Nanobody design against a Kribbella RimI-like enzyme

A glutamate on one helix stands out in this site on the ribosomal protein S18 acetylase RimI-like enzyme from Kribbella. It shares the surface with an aspartate, several aromatic side chains and an exposed strand edge. The structures and binding outcomes here are all computed, with no affinity measurements behind them.

Target sequence, possibly a single domain: MQIRSYVDADLARLIDLTIDTFGPFFEDSFRPLVGETIFTRQHGDWRGDYHQEVAGLHDPAQHKYVAIAEENGVLLGYVAWNVEPARSKGTVALLAVSAAYRRSNAGTALCEHAFEAMRAAHAEYVEIGTGGDDFHAPARAFYESLGCVKLPLAVYFREL

Starting nanobody: EVQLVESGGGLVQPGGSLRLSCAASGRTGSIYETGWFRQAPGKGRELVASINELLGSTYYPDSVEGRFTISRDNAKRMVYLQMNSLRAEDTAVYYCAAIRWFLGAGNYNYWGQGTQVTVSS

Backbone model:
């Protein structure tokens, strides 16, 4: 497994992986949880949203970076992170690992790569967001295994 | 899709005040954090205020702390930047930007077109 910097040719594969990884949350978890009206108003075009979101992850002029985990030309996963120099703060924006390789060390290797880059950019801490719902339970366990401290939050919805 | 539109820019004398507005439309209920950035000619974009939509916590860099205040009106889907004690170095194009839940933490991916603020005697 090798970790390398993003190039523009990677974009299509990253979009596909992101949609495959997180799409089930929107359709199988969020939609049935909140119902059609709220789903439509919040994330009715989550697929299009990811095209825009992923295309904006790499922008070094804005301190936004992407790294790729690859083995024999196969995309294992990616990490997107950013740094706010004025706050000495790093953020993991997205982490996606191919379903076929989730039992590998790819997620850990990608996160440690991002943490090292944040340290080199003089970040003093990192913030990572994930959901409190069942779909995100593996992500919460993963980040806790890296020594992250959880601040639990809740968002409530009600149709009127 | 979230769309952001800034307003309230203009010409003001040093020591004066100005209030910028950011109107959000589209799927605004998914906005996690709103920030105000500025870009002076020949410089990069600089965050000058942010507000977390869930916690209500705010952030300001030292350059504007005590002079700028970010606030929100959730019923109107508006975020405001009150700028007091303006100085010539505050002259810039000011942008409203947003981060959405579940799409990318810490990544300001939704931007307005900007509003010009000019501080001159």

Numbering is sequential along each chain, with no antibody scheme. Each step makes replacements in the best nanobody so far, called the template. Replaced residues always belong to the nanobody, and the partners they touch belong to the target.

The first step combines Tyr59Arg in CDR2 with Phe102Met and Asn107Val in CDR3. Tyr59 rests on target Arg87, Phe102 lies against Phe25, Phe26 and His136, and Asn107 hydrogen-bonds to Lys64. The set is predicted to reduce affinity, and the template stays. No reliable pose emerges. Arginine facing Arg87 may be repelled, and valine cannot keep the side-chain bond to Lys64.

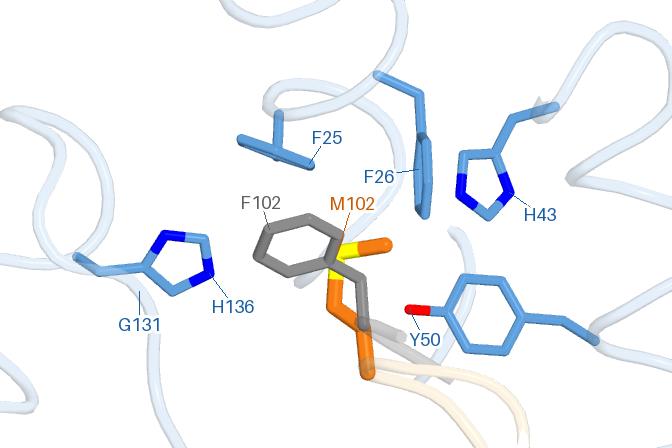
Phe102Met overlaid on the template's pose near target Phe25, Phe26 and His136, with the old side chain gray, the new orange and the target blue. In every panel, a dashed line is a polar contact in that particular model; the text goes by what most predictions agree on, which may be fewer bonds.

Step two makes Arg100Lys and Ala105Trp in CDR3. Arg100 forms a salt bridge with target Asp49 and hydrogen-bonds to Gln42 and His43, while Ala105 pairs backbone to backbone with strand residue Ala93. The variant is predicted to outperform the template and takes its place. Lys100 retains only the salt bridge. Trp105 keeps the backbone pairing, covers Ala93, Glu127, Ile128 and Gly129, and hydrogen-bonds to Glu127. The indole probably fills space that alanine leaves empty.

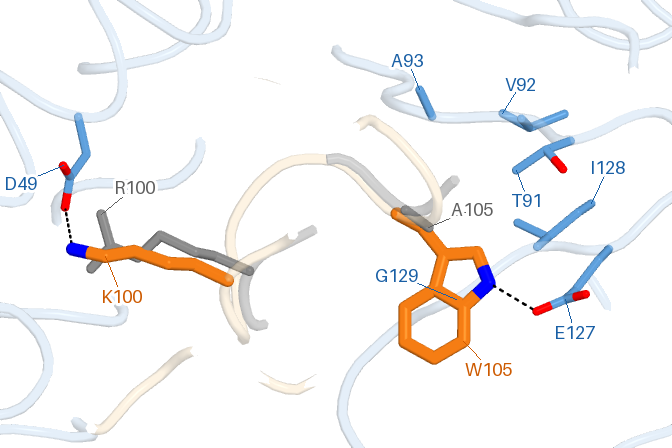
Ala105Trp and Arg100Lys with target Asp49, Ala93, Glu127, Ile128 and Gly129.

Step three pairs Gly104Ser with Asn109Ser. Both CDR3 residues hydrogen-bond to target Glu53, the glycine through its backbone, and the Asn109 backbone also bonds to Gln52. In predicted binding, the variant has a large advantage and becomes the template. Ser104 bonds to Glu53 through its side chain and nestles against Ala93 and Leu94, while Ser109 keeps the asparagine's contacts. Small hydroxyl groups seem to suit the space around the carboxylate.

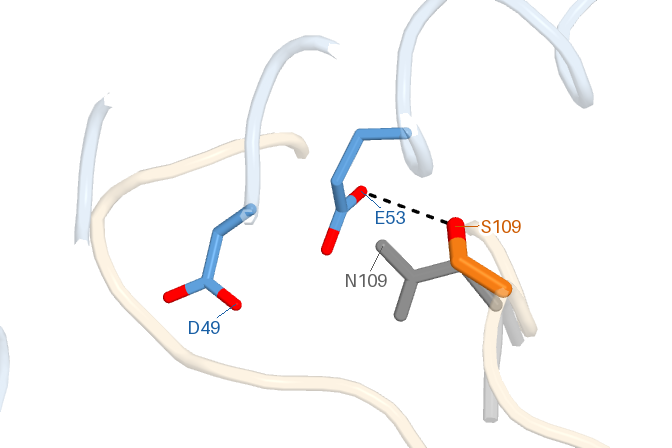
Asn109Ser beside target Asp49 and Glu53.

Step four tries Tyr59Phe, Leu103Arg and Gly106Lys. Tyr59 touches target Arg87. In CDR3, Leu103 sits among Phe26, His43, Asp49, Tyr50 and Glu53, and the Gly106 backbone bonds to Asn82. These replacements are predicted to reduce affinity sharply and are dropped. Phe59 keeps its contact and Lys106 trades Asn82 for Thr91. Arg103 makes salt bridges with Asp49 and Glu53, but loses leucine's backbone bond to Tyr50, and both nanobody serines, 104 and 109, lose their bonds to Glu53. The new charge pairs may not repay the disrupted network.

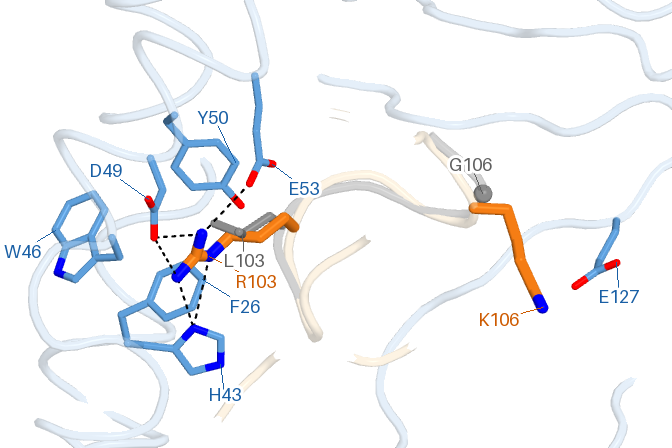
Leu103Arg and Gly106Lys with target Phe26, Asp49, Tyr50 and Glu53.

Step five brings Glu53Leu and Phe102Gly. The nanobody's own Glu53, in CDR2, has no steady partner, whereas Phe102 contacts target Phe25, Phe26, Gly131 and His136 and bonds to Tyr50 through its backbone. The pair is predicted to beat the template and is carried forward. Leu53 stays clear of the target and Gly102 only grazes it, but neighbouring Trp101 now reaches Phe25. Glycine may give the loop room to settle, though removing an acid near an acidic site could also help.

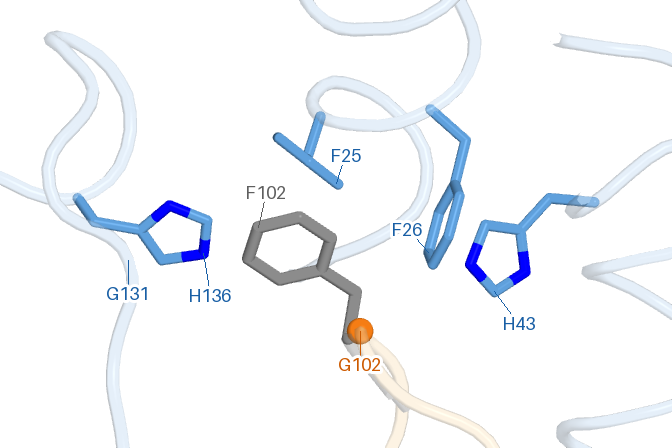
Phe102Gly near target Phe25, Phe26, Gly131 and His136.

Step six makes Trp105Tyr and Asn107Trp. Trp105 pairs with target Ala93 and covers Glu127 to Gly129, and Asn107 bonds to Lys64. Predicted binding strongly favors the template, which is kept. The variant cannot be placed with confidence. Tyrosine may cover the strand region less well, or tryptophan may crowd Lys64.

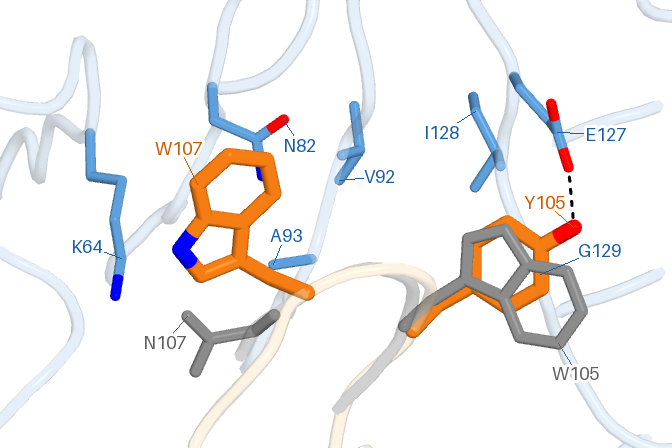
Trp105Tyr and Asn107Trp with target Lys64, Ala93 and Glu127 to Gly129.

Step seven combines Lys100Tyr, Ser104Arg and Asn107Asp. Lys100 pairs with target Asp49, Ser104 bonds to Glu53 beside Ala93 and Leu94, and Asn107 bonds to Lys64. The set is predicted to weaken binding greatly and is discarded. Its pose is uncertain. Although Arg104 and Asp107 look like charge matches for Glu53 and Lys64, arginine may be too long for its slot, and tyrosine gives up a salt bridge.

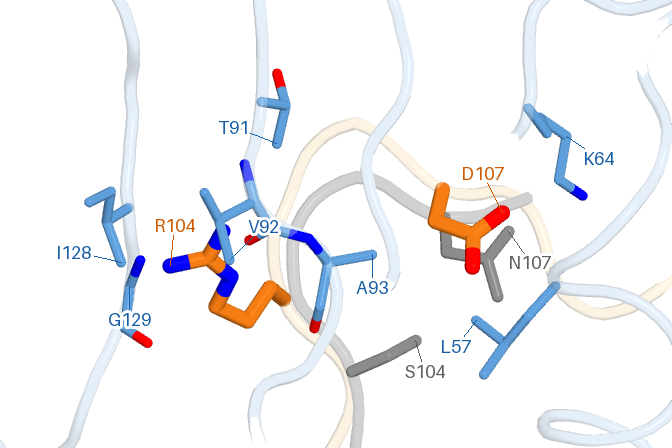
Ser104Arg and Asn107Asp overlaid on the template's pose near target Lys64 and Ala93.

Step eight tries Lys100Asn and Gly102Tyr. Lys100 holds the salt bridge to target Asp49, and Gly102 skims Phe26, His43 and Tyr50. The variant is predicted to underperform the template, which remains. Asn100 merely brushes His43, and CDR1's Arg27 takes up Asp49. Tyr102 lies against Phe25, Phe26 and His43, while nanobody Ser30 loses Gln42. The lost lysine and the restored bulk are both plausible causes.

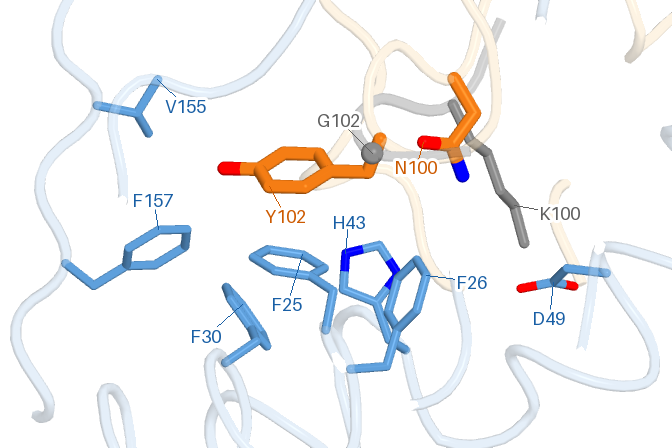
Gly102Tyr and Lys100Asn with target Phe25, Phe26, His43 and Asp49.

Step nine introduces Ser104Asp and Asn107Glu, where serine bonds to target Glu53 and asparagine to Lys64. The template wins by a wide predicted margin and stays. No dependable pose is found. Asp104 would put one carboxylate against another, a repulsion that any attraction between Glu107 and Lys64 may not offset.

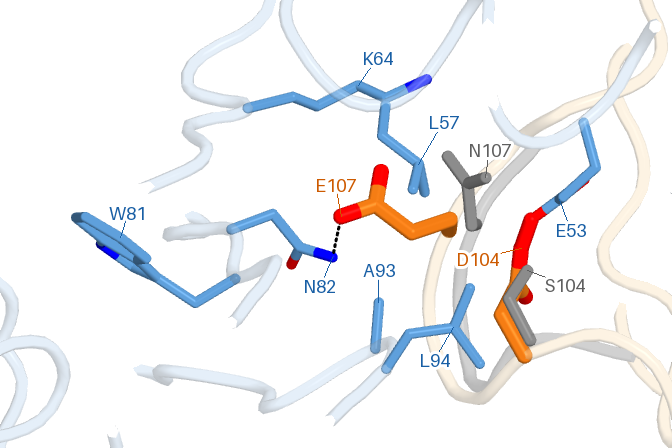
Asn107Glu and Ser104Asp with target Glu53, Lys64, Ala93 and Leu94.

Step ten makes Ser30His and Ser109Tyr. Ser30, in CDR1, bonds to the backbone of target Gln42, and Ser109 sits against Glu53 with a backbone bond to Gln52. A large drop in affinity is predicted, so neither is kept. The model finds no convincing placement, perhaps because rings do not fit where serines approach the target so closely.

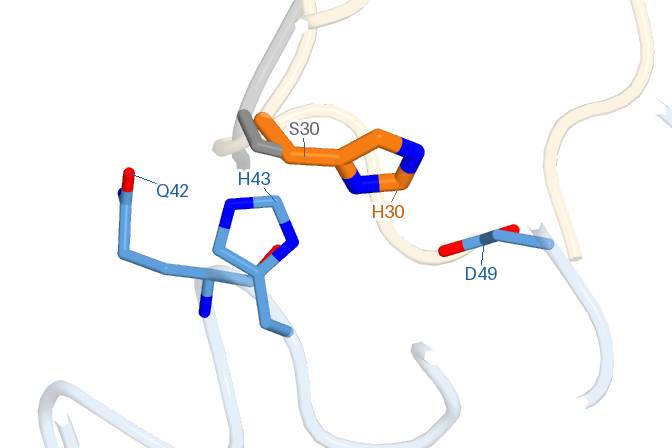
Ser30His overlaid on the template's pose near target Gln42, His43 and Asp49.

Step eleven pairs Leu54Lys with Tyr59Phe in CDR2. Leu54 scarcely reaches target Val155, and Tyr59 rests on Arg87. The pair is predicted to match the template, which is retained. Lys54 finds no steady partner, while Phe59 touches Ala86 as well as Arg87. The tyrosine hydroxyl appears dispensable, which shifts suspicion in step four toward the CDR3 replacements.

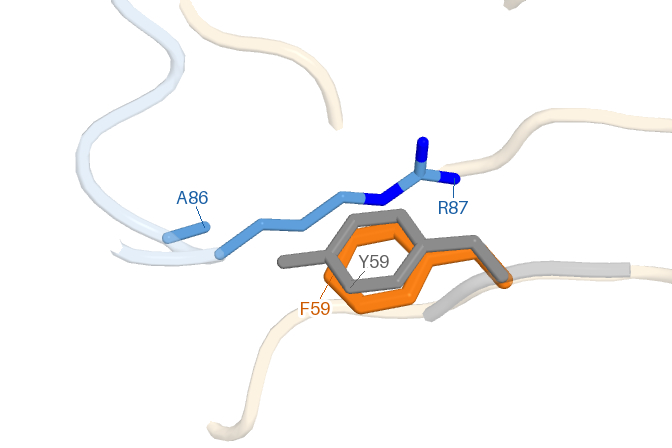
Tyr59Phe beside target Ala86 and Arg87.

Step twelve tries Leu55Gly and Tyr110Gln. Leu55, in CDR2, grazes target Leu153. Tyr110, in CDR3, bonds to Asp49 and Glu53 and lies against Gln52 and Glu53. Predicted binding favors the template, so it stays. Gly55 has no steady contact, and Gln110 bonds only to Gln52. Losing a ring that both packs against the helix and bonds to its acids is the likelier cost.

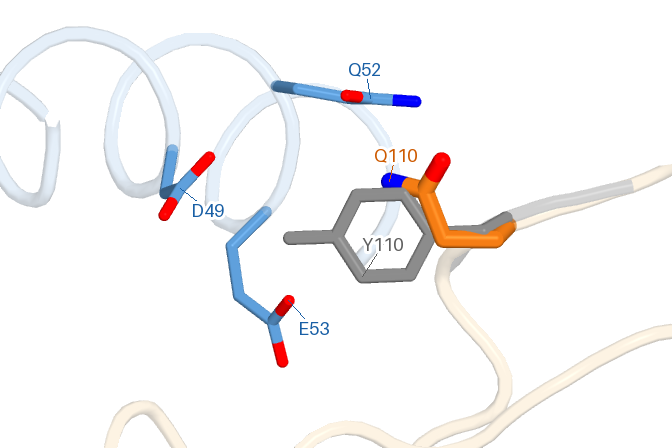
Tyr110Gln with target Asp49, Gln52 and Glu53.

Step thirteen combines Gly102Leu, at the position skimming target Phe26, His43 and Tyr50, with Tyr110Leu, at the ring bonded to Asp49 and Glu53. The replacements are predicted to lower affinity and are set aside. Leu102 contacts Phe25, Phe26, Phe30 and His43, but nanobody Trp101 loses Phe25, and Leu110 has no steady partner. Bulk at 102 may compete with Trp101, and leucine cannot supply tyrosine's hydrogen bonds.

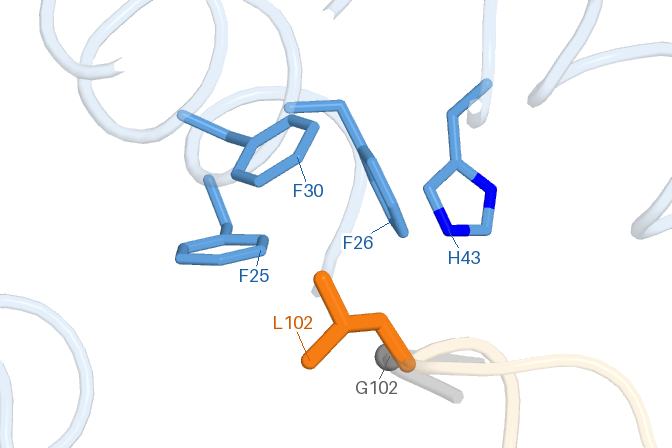
Gly102Leu among target Phe25, Phe26, Phe30 and His43.

Step fourteen makes Glu33Lys in CDR1 with Leu54Trp and Ser57Val in CDR2. Only Leu54 touches the target, faintly, at Val155. The set is predicted to outperform the template and replaces it. Trp54 settles against Val155, while Lys33 and Val57 make no steady contact. Fuller hydrophobic packing may help, as may a more positive charge facing an acidic target, but the contributions cannot be separated.

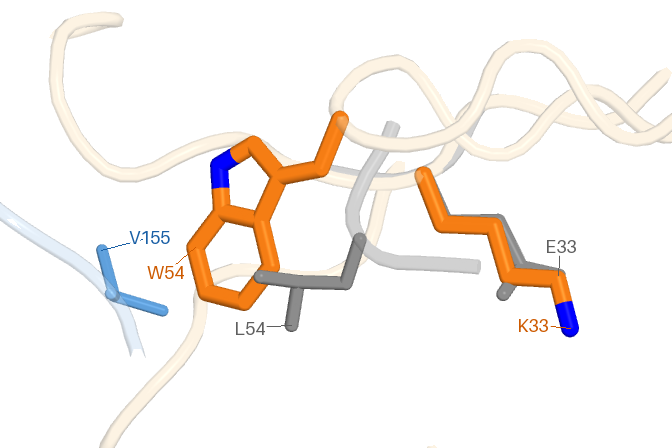
Leu54Trp and Glu33Lys with target Val155, the earlier nanobody overlaid on the variant's pose.

Step fifteen tries Gly29Leu and Ser109Asn. The Gly29 backbone, in CDR1, bonds to target Gln42, and Ser109 bonds to Gln52 and the Glu53 side chain. The template holds a large predicted advantage and is kept. Leu29 loses the bond and only brushes Arg41 and Gln42. Asn109 bonds to the backbone of Gln52 and Glu53 instead of the carboxylate, and nanobody Tyr110 stops packing against Glu53. Both positions may prefer small residues, in line with steps three and ten for 109.

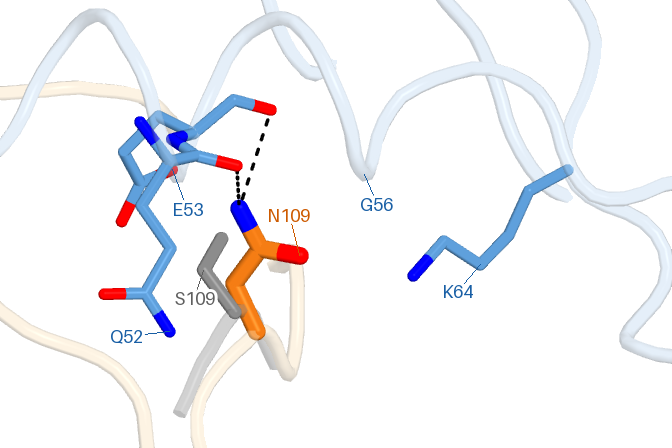
Ser109Asn with target Gln52, Glu53, Gly56 and Lys64.

Step sixteen makes Leu103Ser and Ser104Leu. Leu103 fills the space among target Phe26, His43, Asp49, Tyr50 and Glu53, and Ser104 bonds to Glu53. The swap is predicted to reduce affinity greatly and is not kept. No trustworthy pose results. It probably empties a largely aromatic pocket while forcing a nonpolar side chain into a tight polar slot.

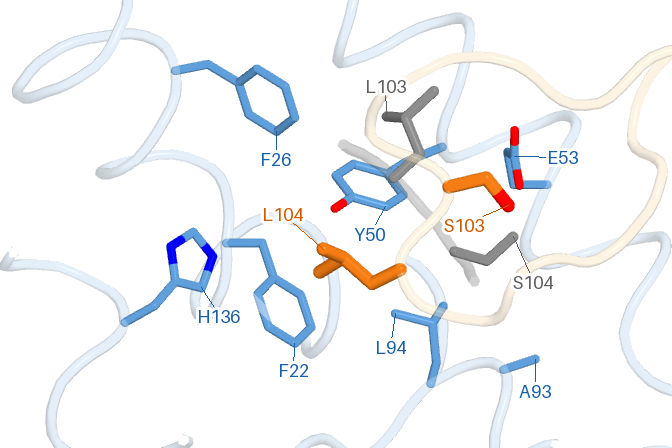
Leu103Ser and Ser104Leu overlaid on the template's pose near target Phe26, Tyr50, Glu53 and Leu94.

The best design comes from step fourteen and carries Glu33Lys, Glu53Leu, Leu54Trp, Ser57Val, Arg100Lys, Phe102Gly, Gly104Ser, Ala105Trp and Asn109Ser. Its interface is modelled with confidence, and it is predicted to bind far better than the start.

Final nanobody: EVQLVESGGGLVQPGGSLRLSCAASGRTGSIYKTGWFRQAPGKGRELVASINLWLGVTYYPDSVEGRFTISRDNAKRMVYLQMNSLRAEDTAVYYCAAIKWGLSWGNYSYWGQGTQVTVSS

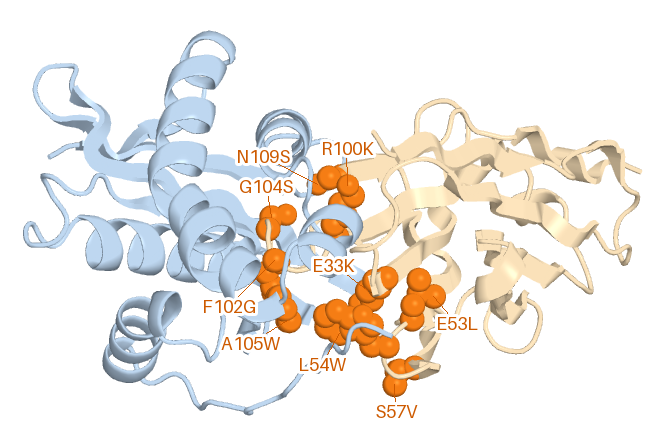
The final complex, with the target pale blue, the nanobody pale orange and side chains that differ from the start as orange spheres.

The predictions favor an interface carried by CDR3, with the caveat that every replacement was tested alongside others. Against the target's acidic helix, they favor Lys100 for Asp49, small hydroxyl side chains at 104 and 109 for Glu53, and Tyr110 for both. Against its aromatic patch, they favor Trp101 and Leu103 with glycine between them. At the strands, they favor Trp105 over Ala93 and Glu127 to Gly129, and a neutral Asn107 at Lys64. Outside CDR3, small residues at 29 and 30 suit target Gln42, and aromatic rings at 54 and 59 suit Val155 and Arg87.

The predictions argue against bulk at nanobody positions 102, 104 and 109, against losing the ring at 110, and against adding charges at 103, 104 or 107 simply because an opposite charge lies nearby.